# Reviewing a minibinder against ribosome hibernation promoting factor

The target was bacterial ribosome hibernation promoting factor, a protein that helps keep idle ribosomes inactive.

Target sequence, possibly a single domain: MKLRIQSINFDATEKLEQHISKKASKLEKFFDEIMNVEVYLKVVKPETAANKQAEIKVSIPNVEFFASKTCDTFEEAADLSLEAIDKQIRKHKEKQAKK

Starting 94-residue minibinder: GEEEYYEEEEGEESEEEARRLRKIAISFLRFIIYFSDDDDEEEAEEVFRWVKRELEGMSARQLRRLLRLLFRPEFGKNAHEKIERFIMEAAAER

Backbone model:
């Protein structure tokens, strides 16, 4: 699995990057066909609360899955985005199994 | 169909259908339990064993209801409480 984390106009802490790396690795344990995880972090509307956005794209052979969540923290946003991607992968695999 | 997962006709209550749905539910619940856990593998495994045991007693209808709950877009908040509540309610129906 290749993991890329890009922070937009801010410097992500090492702890934040470690959290995201750990959670992405947990997802890979359940789907070993994951090839790439791309994470884009940015603060949206700086004057507002709950403005930490995590956009995540996960690639498996021939298919990409995408989720975007905006929360109080980047950790929560990333967690929810990965959870949404897990559901998308499971729905995709169920559709293939119903052939 | 293709539009809604587990919207197959309600009323199929075969053991074969229950086994199929149980496998899907176990896989999804394993993810939920281990993904949200903060690396206390022993506690997560204990919770997962309890969940597996309770799912063995569920009918296909109960398993469909569980899967519909798990796939809701807003499920992640308070997931463990929702799972526990569902399992306890299902056990009470027996």
């Amino acid at each position: 699995m290749k993991l890329r984390i890009q922070s937009i106009n801010f410097d992500a802490t090492e702890k934040l990057e470690q959290h995201i790396s750990k959670k992405a690795s947990k997802l890979e344990k359940f789907f070993d066909e994951i090839m790439n995880v791309e994470v884009y972090l940015k603060v949206v509307k700086p004057e507002t609360a709950a403005n930490k956005q995590a956009e995540i794209k996960v690639s498996i052979p021939n298919v990409e899955f995408f989720a975007s969540k905006t929360c109080d923290t980047f950790e929560e946003a990333a967690d929810l985005s990965l959870e949404a991607i897990d559901k998308q992968i499971r729905k995709h695999k169920e559709k293939q199994a119903k052939k | 169909g293709e539009e809604e997962y587990y919207e197959e006709e309600e009323g199929e209550e075969s053991e074969e259908e229950a086994r199929r749905l149980r496998k899907i539910a176990i896989s999804f619940l394993r993810f939920i339990i281990y993904f949200s856990d903060d690396d206390d593998e022993e506690e997560a495994e204990e919770v997962f064993r309890w969940v597996k045991r309770e799912l063995e007693g569920m009918s296909a209808r109960q398993l469909r209801r569980l899967l519909r709950l798990l796939f809701r877009p807003e499920f992640g908040k308070n997931a463990h409480e929702k799972i526990e509540r569902f399992i306890m309610e299902a056990a009470a129906e027996r």

The site lay on the target's helices, where hydrophobic Leu27, Phe30 and Leu82 sat among basic residues, including Lys23, Lys26, Lys87, Arg90 and Lys91, and acidic Asp79, Glu83 and Asp86. The binder met it mainly through helices 1 and 3. All structures and changes in binding described here were predicted, not measured. Every replacement was made in the binder, on the running best.

## Trial 1: Phe31→Lys + Phe75→Ile

Binder Phe31, in helix 1, rested against target Leu27, Phe30 and Asp86, while loop residue Phe75 grazed target Lys87. The variant ranked far lower than the starting design and was dropped. It had no reliable bound model. Putting a charge against hydrophobic residues was a plausible cause, although the two replacements were not separated.

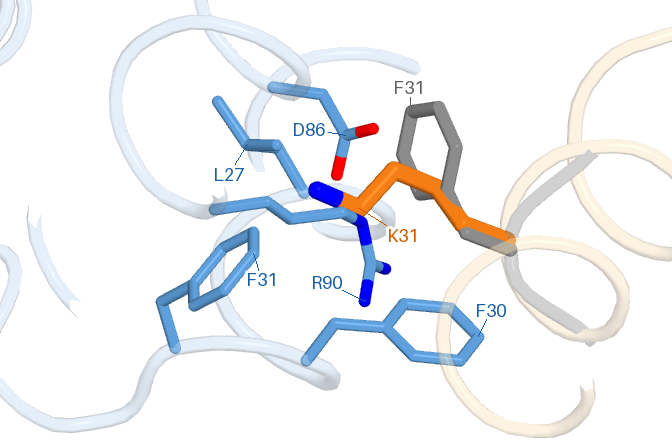
Phe31→Lys overlaid on the earlier pose, with the old side chain gray, the new one orange, and target Leu27, Phe30, Phe31, Asp86 and Arg90 blue. In every panel, a dashed line is a polar contact in that particular model; the text goes by what most predictions agree on, which may be fewer bonds.

## Trial 2: Glu2→Asp + Phe28→His

Near the binder's N-terminus, Glu2 only brushed target Lys95, whereas Phe28 in helix 1 lay against target Lys87 and Arg90. Predicted affinity was lower, so the starting design stayed. The variant could not be placed with confidence, leaving no contacts to explain the decline.

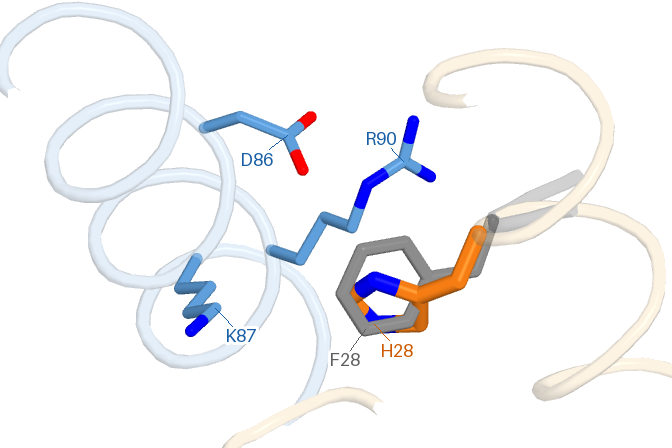
Phe28→His beside target Asp86, Lys87 and Arg90.

## Trial 3: Ile24→Tyr + Phe31→Thr

In binder helix 1, Ile24 scarcely reached target Glu94, and Phe31 covered target Leu27, Phe30 and Asp86. This pair was predicted to be very harmful and was discarded. No dependable pose emerged. Threonine was probably too small and polar to stand in for the ring, though the bulkier tyrosine may have contributed.

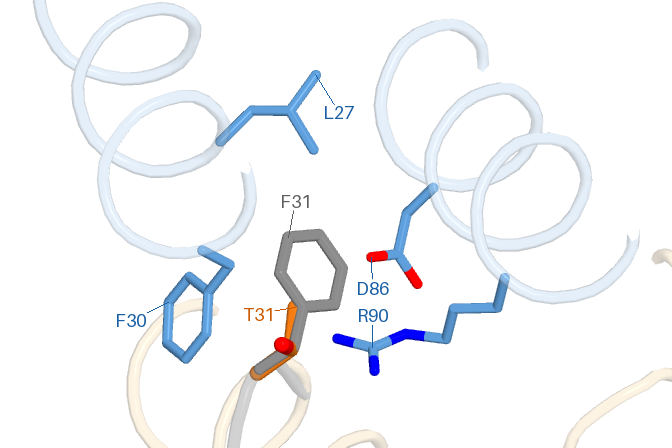
Phe31→Thr overlaid on the earlier pose, with target Leu27, Phe30, Asp86 and Arg90.

## Trial 4: Phe28→His + Ile32→Leu

Binder Phe28 leaned on target Lys87 and Arg90, while Ile32, a helical turn away, had no lasting target contact. The variant ranked higher and became the running best.

His28 lay against target Arg90, and Leu32 made no consistent contact. Farther away, binder Glu74 gained a salt bridge to Lys69 on a target strand. Binder Pro73 and Phe75 gained backbone hydrogen bonds to target Lys87 and Glu83, respectively, as binder Arg72 lost its bond to that lysine. The pair may have let the loop after helix 3 settle more favorably. Histidine had also appeared in trial 2, so the accompanying replacement evidently mattered.

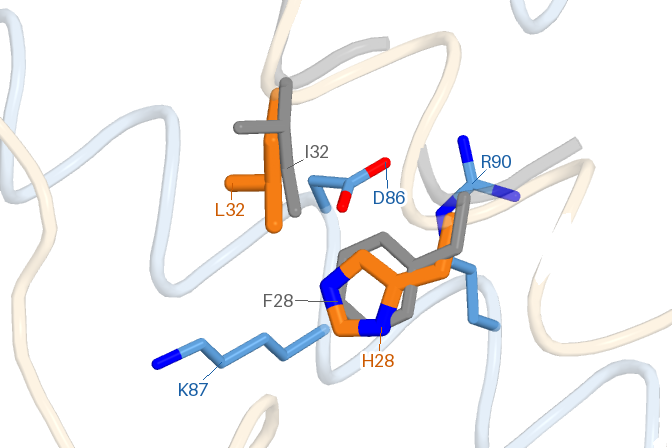
Phe28→His + Ile32→Leu with target Asp86, Lys87 and Arg90.

## Trial 5: Tyr34→Lys + Leu70→Tyr

Tyr34 in binder helix 1 made a backbone hydrogen bond to target Lys26, and Leu70 in helix 3 lightly touched target Lys87. The variant underperformed badly in silico and was set aside. Its placement was uncertain. A new lysine near target Lys26 could have been repelled, or the added tyrosine could have crowded helix 3.

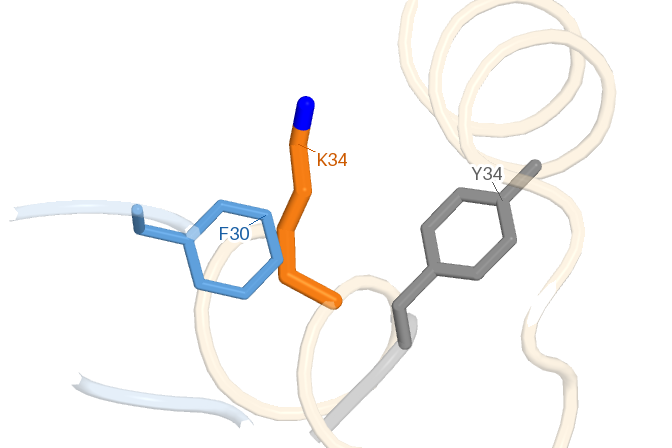
Tyr34→Lys next to target Phe30.

## Trial 6: Arg30→Ala + Phe71→Asp

Binder Arg30, in helix 1, contacted target Phe30. Phe71, in helix 3, rested on target Lys87 and made a backbone hydrogen bond to it. Predicted affinity was higher, and both replacements were carried forward.

Ala30 still touched target Phe30, and Asp71 kept the hydrogen bond without the ring's packing. Removing a positive charge and adding a negative one probably suited this basic surface, but neither replacement could be credited alone.

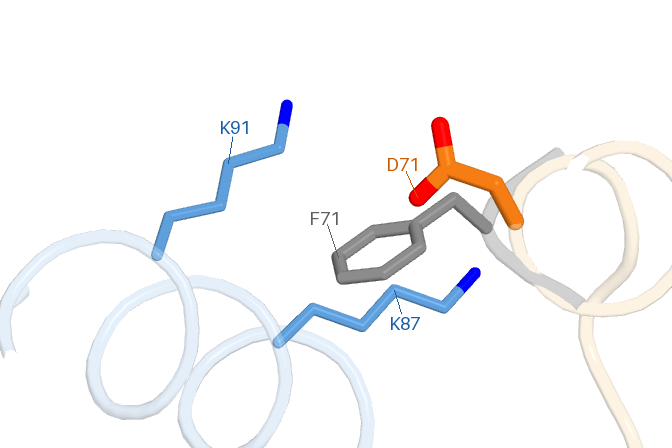
Phe71→Asp near target Lys87 and Lys91.

## Trial 7: Phe35→Tyr + Glu74→Asp

Phe35 in binder helix 1 nestled among target Lys23, Asp79, Leu82 and Glu83, with a backbone hydrogen bond to that lysine. Binder Glu74 touched target Leu80 and formed the salt bridge to Lys69. Together the replacements were expected to hurt greatly, and neither was kept. No trustworthy complex resulted. An extra hydroxyl may not have fitted, or the shorter acid may have fallen short of its partner.

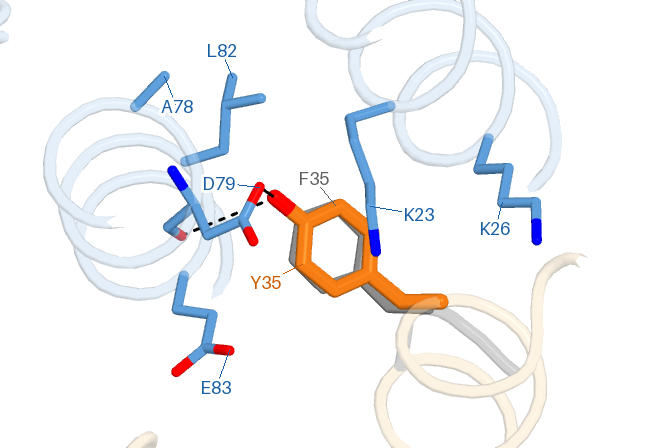
Phe35→Tyr among target Lys23, Lys26, Ala78, Asp79, Leu82 and Glu83.

## Trial 8: Ser27→Asp + Arg72→Ser

Ser27 in binder helix 1 held target Arg90 through backbone and side-chain hydrogen bonds, while Arg72 in helix 3 skimmed target Lys87. The pair ranked lower, leaving the running best unchanged.

Asp27 made only glancing contact with target Phe30 and Arg90. Ser72 gained a backbone hydrogen bond to target Lys87, and binder Phe75 settled against target Ala84 and Lys87, but binder Asp71, Phe75 and Gly76 lost their backbone bonds. A better charge match apparently did not make up for disturbed hydrogen bonding.

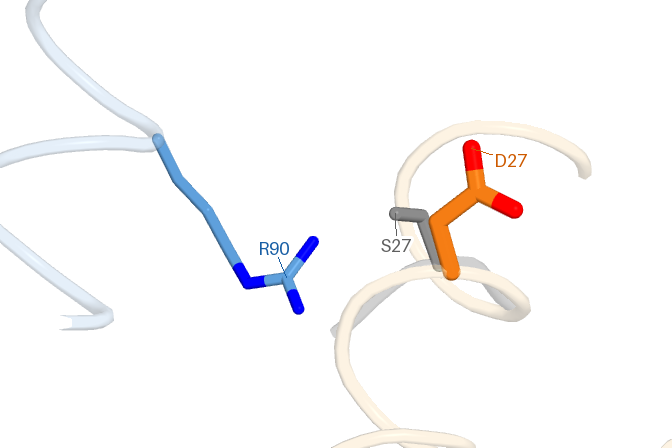
Ser27→Asp beside target Arg90.

## Trial 9: Arg20→Phe + Phe35→Pro

In binder helix 1, Arg20 had no regular target partner, whereas Phe35 engaged target Lys23, Asp79, Leu82 and Glu83. Predicted affinity was far lower, and the variant was dropped. Its bound arrangement was unresolved. Proline removed the aromatic ring and, lacking a backbone amide hydrogen, may also have distorted the helix.

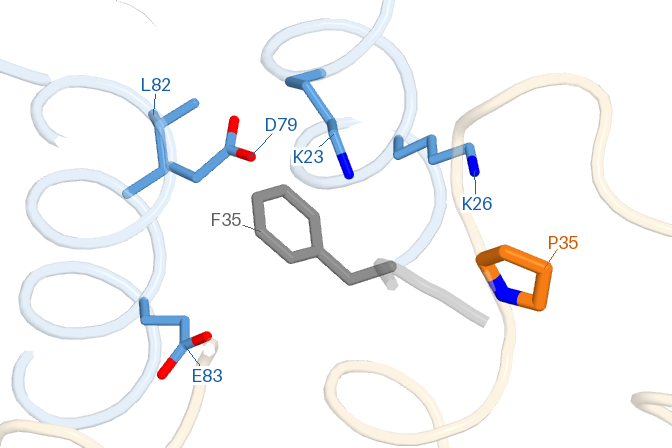
Phe35→Pro overlaid on the earlier pose, with target Lys23, Lys26, Asp79, Leu82 and Glu83.

## Trial 10: Ile24→Trp + Asp71→Trp

Binder Ile24 grazed target Glu94, and binder Asp71 made a backbone hydrogen bond to target Lys87. The double tryptophan ranked far below the running best and was not retained.

Trp24 lay against target Lys93 and Glu94, and Trp71 against target Lys87, Arg90 and Lys91. However, the backbone bond at position 71 disappeared, as did those from binder Phe75 and Gly76 to target Glu83. The added bulk seemingly could not offset losing these bonds and a negative charge.

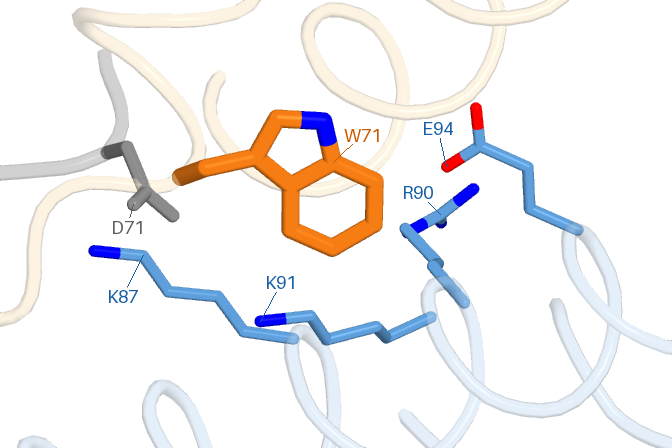
Asp71→Trp with target Lys87, Arg90, Lys91 and Glu94.

## Trial 11: Asp71→Glu + Pro73→Gly

Binder Asp71 and loop residue Pro73 each formed a backbone hydrogen bond with target Lys87. This variant outperformed the running best in silico and took its place.

Both bonds survived, and Glu71 added a salt bridge to target Lys91. Glutamate's extra methylene probably supplied the reach, while glycine may have relaxed the loop. Their separate contributions remained unknown.

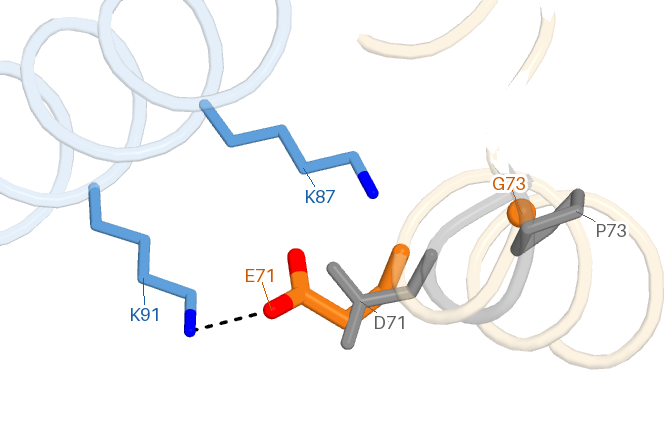
Asp71→Glu + Pro73→Gly near target Lys87 and Lys91.

## Trial 12: Tyr34→Phe + His80→Glu

Binder Tyr34 rested on target Phe30 and made a backbone hydrogen bond to Lys26. His80, in binder helix 4, had no persistent target contact. The pair was predicted to be harmless but offered no clear gain, and was not adopted. Phe34 preserved both interactions, suggesting that the hydroxyl was dispensable, although binder Phe35 lost contact with target Lys26.

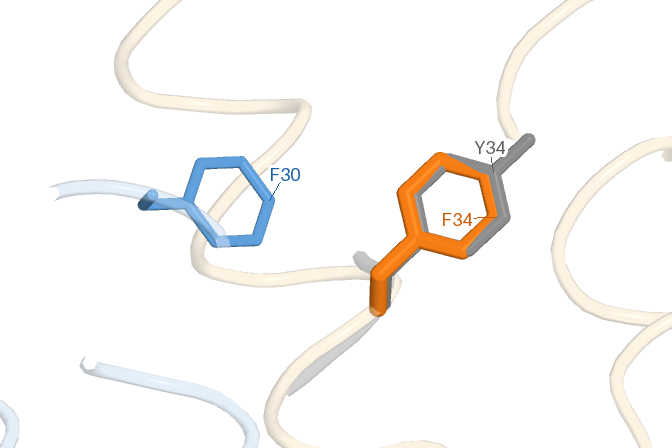
Tyr34→Phe beside target Phe30.

## Trial 13: Phe31→Asp + Asp37→Glu

Binder Phe31 sat against target Leu27, Phe30, Glu83 and Asp86, and loop residue Asp37 made a backbone hydrogen bond to target Lys26. The replacements were predicted to be severely harmful and were discarded. No credible pose was found. Aspartate likely sacrificed hydrophobic packing and brought a negative charge close to the target's acids.

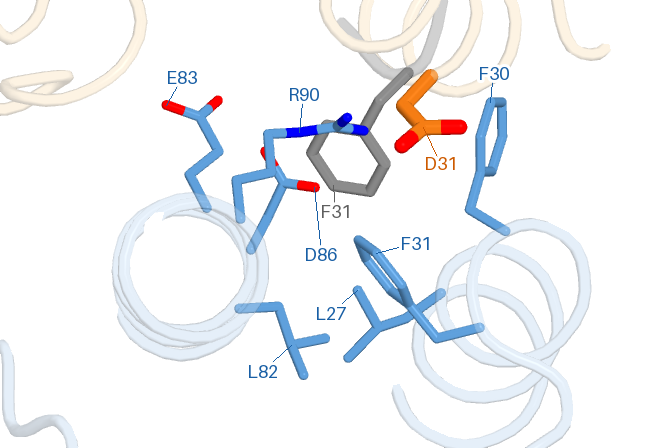
Phe31→Asp overlaid on the earlier pose, with target Leu27, Phe30, Phe31, Leu82, Glu83, Asp86 and Arg90.

## Trial 14: Glu74→Met + Phe75→Trp

In the binder loop, Glu74 paired with target Lys69 and touched Leu80, while Phe75 met target Glu83 through packing and a backbone hydrogen bond. The variant ranked much lower, so the running best stood.

Met74 retained the packing but lost the salt bridge. Trp75 kept its predecessor's contacts, while binder Leu32 lost a contact it had by then formed with target Glu83. The missing charge pair was a likely cost, though the larger ring could also have mattered.

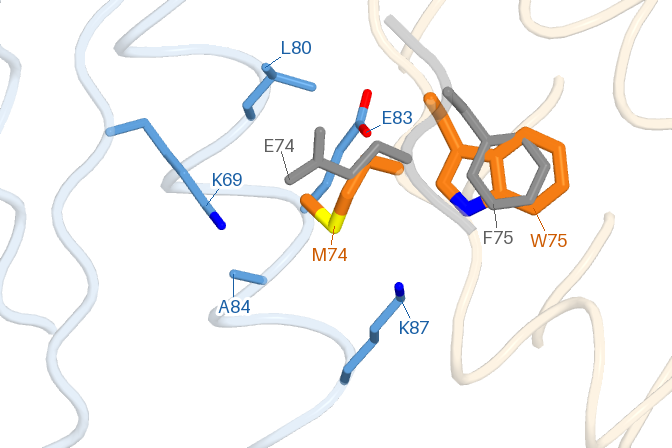
Glu74→Met + Phe75→Trp with target Lys69, Leu80, Glu83, Ala84 and Lys87.

## Trial 15: Tyr34→Phe + Lys77→Glu

Binder Tyr34 engaged target Lys26 and Phe30, while loop residue Lys77 had no stable target partner. Predicted affinity was essentially unchanged, and the running best stayed. Phe34 again kept the tyrosine's contacts. Binder Asp39 gained a salt bridge to target Lys22 as binder Phe35 lost touch with target Lys26, changes that may have been minor or offsetting.

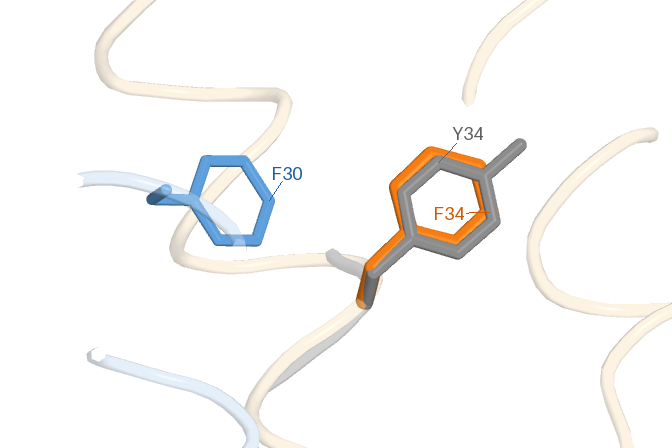
Tyr34→Phe shown with target Phe30.

## Trial 16: Arg20→Glu + Phe75→Asn

Binder Arg20 made no sustained target contact, and binder Phe75 lay against target Glu83, sharing a backbone hydrogen bond with it. The pair underperformed by a wide margin in silico and was dropped.

Glu20 likewise found no partner, while Asn75 kept the bond but lost the packing. That pointed toward a role for the phenyl ring, although an indirect effect of Glu20 on helix 1 could not be excluded.

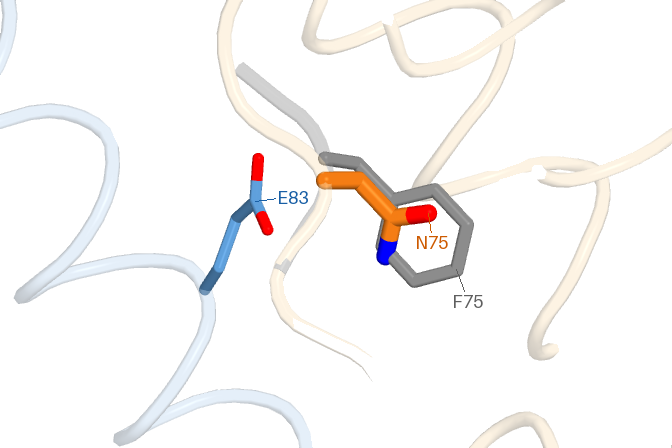
Phe75→Asn next to target Glu83.

## Trial 17: His28→Ile + Asp38→Glu

Binder His28 leaned on target Lys87 and Arg90, and loop residue Asp38 hardly reached target Lys22 and Lys23. The variant ranked about level with the running best and did not displace it. Glu38 formed salt bridges with target Lys22 and Lys23 and rested against the latter, whereas Ile28 merely brushed target Arg90. A gain in one place may have balanced a loss in the other.

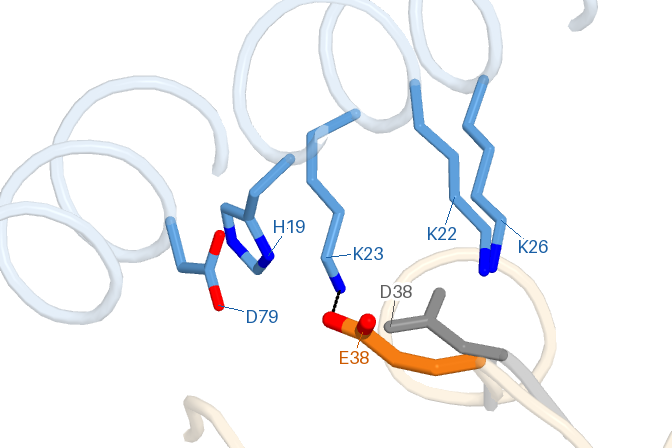
Asp38→Glu among target His19, Lys22, Lys23, Lys26 and Asp79.

## Final design: Phe28→His + Arg30→Ala + Ile32→Leu + Phe71→Glu + Pro73→Gly

The overall best came from trial 11, building on trials 4 and 6. It ranked far higher than the starting design, and its interface was predicted with confidence.

Final sequence: GEEEYYEEEEGEESEEEARRLRKIAISHLAFLIYFSDDDDEEEAEEVFRWVKRELEGMSARQLRRLLRLLERGEFGKNAHEKIERFIMEAAAER

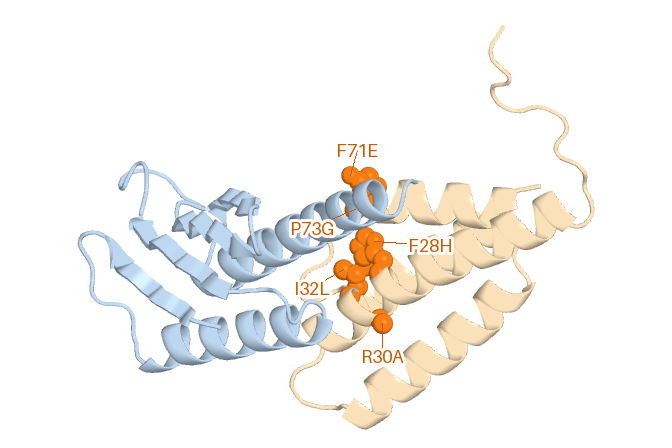
The final complex, with the target pale blue, the binder pale orange and side chains that differ from the start as orange spheres.

## What the target wants from a binder

The predictions favored phenylalanine at binder position 31, against target Leu27 and Phe30, and at 35, between target Lys23 and Leu82. Either tyrosine or phenylalanine served at binder position 34. Binder Ser27 supplied hydrogen bonds to target Arg90, and the preferred helix also carried His28, Ala30 and Leu32.

In helix 3 and the following loop, they favored glutamates at binder positions 71 and 74, reaching target Lys91 and Lys69, respectively. Binder Phe75 packed against target Glu83, and backbone hydrogen bonds tied binder positions 71 and 73 to target Lys87, and 75 and 76 to target Glu83.

Because replacements came in pairs, rules for single positions remained inferences. The predictions argued against polar or charged residues at binder position 31, tyrosine or proline at 35, lysine at 34, aspartate at 27, tryptophan at 71, and any tested substitute at 74 or 75. Extra bulk or negative charge was not enough by itself: the favored designs added salt bridges while preserving the aromatic contacts and the loop's backbone bonds.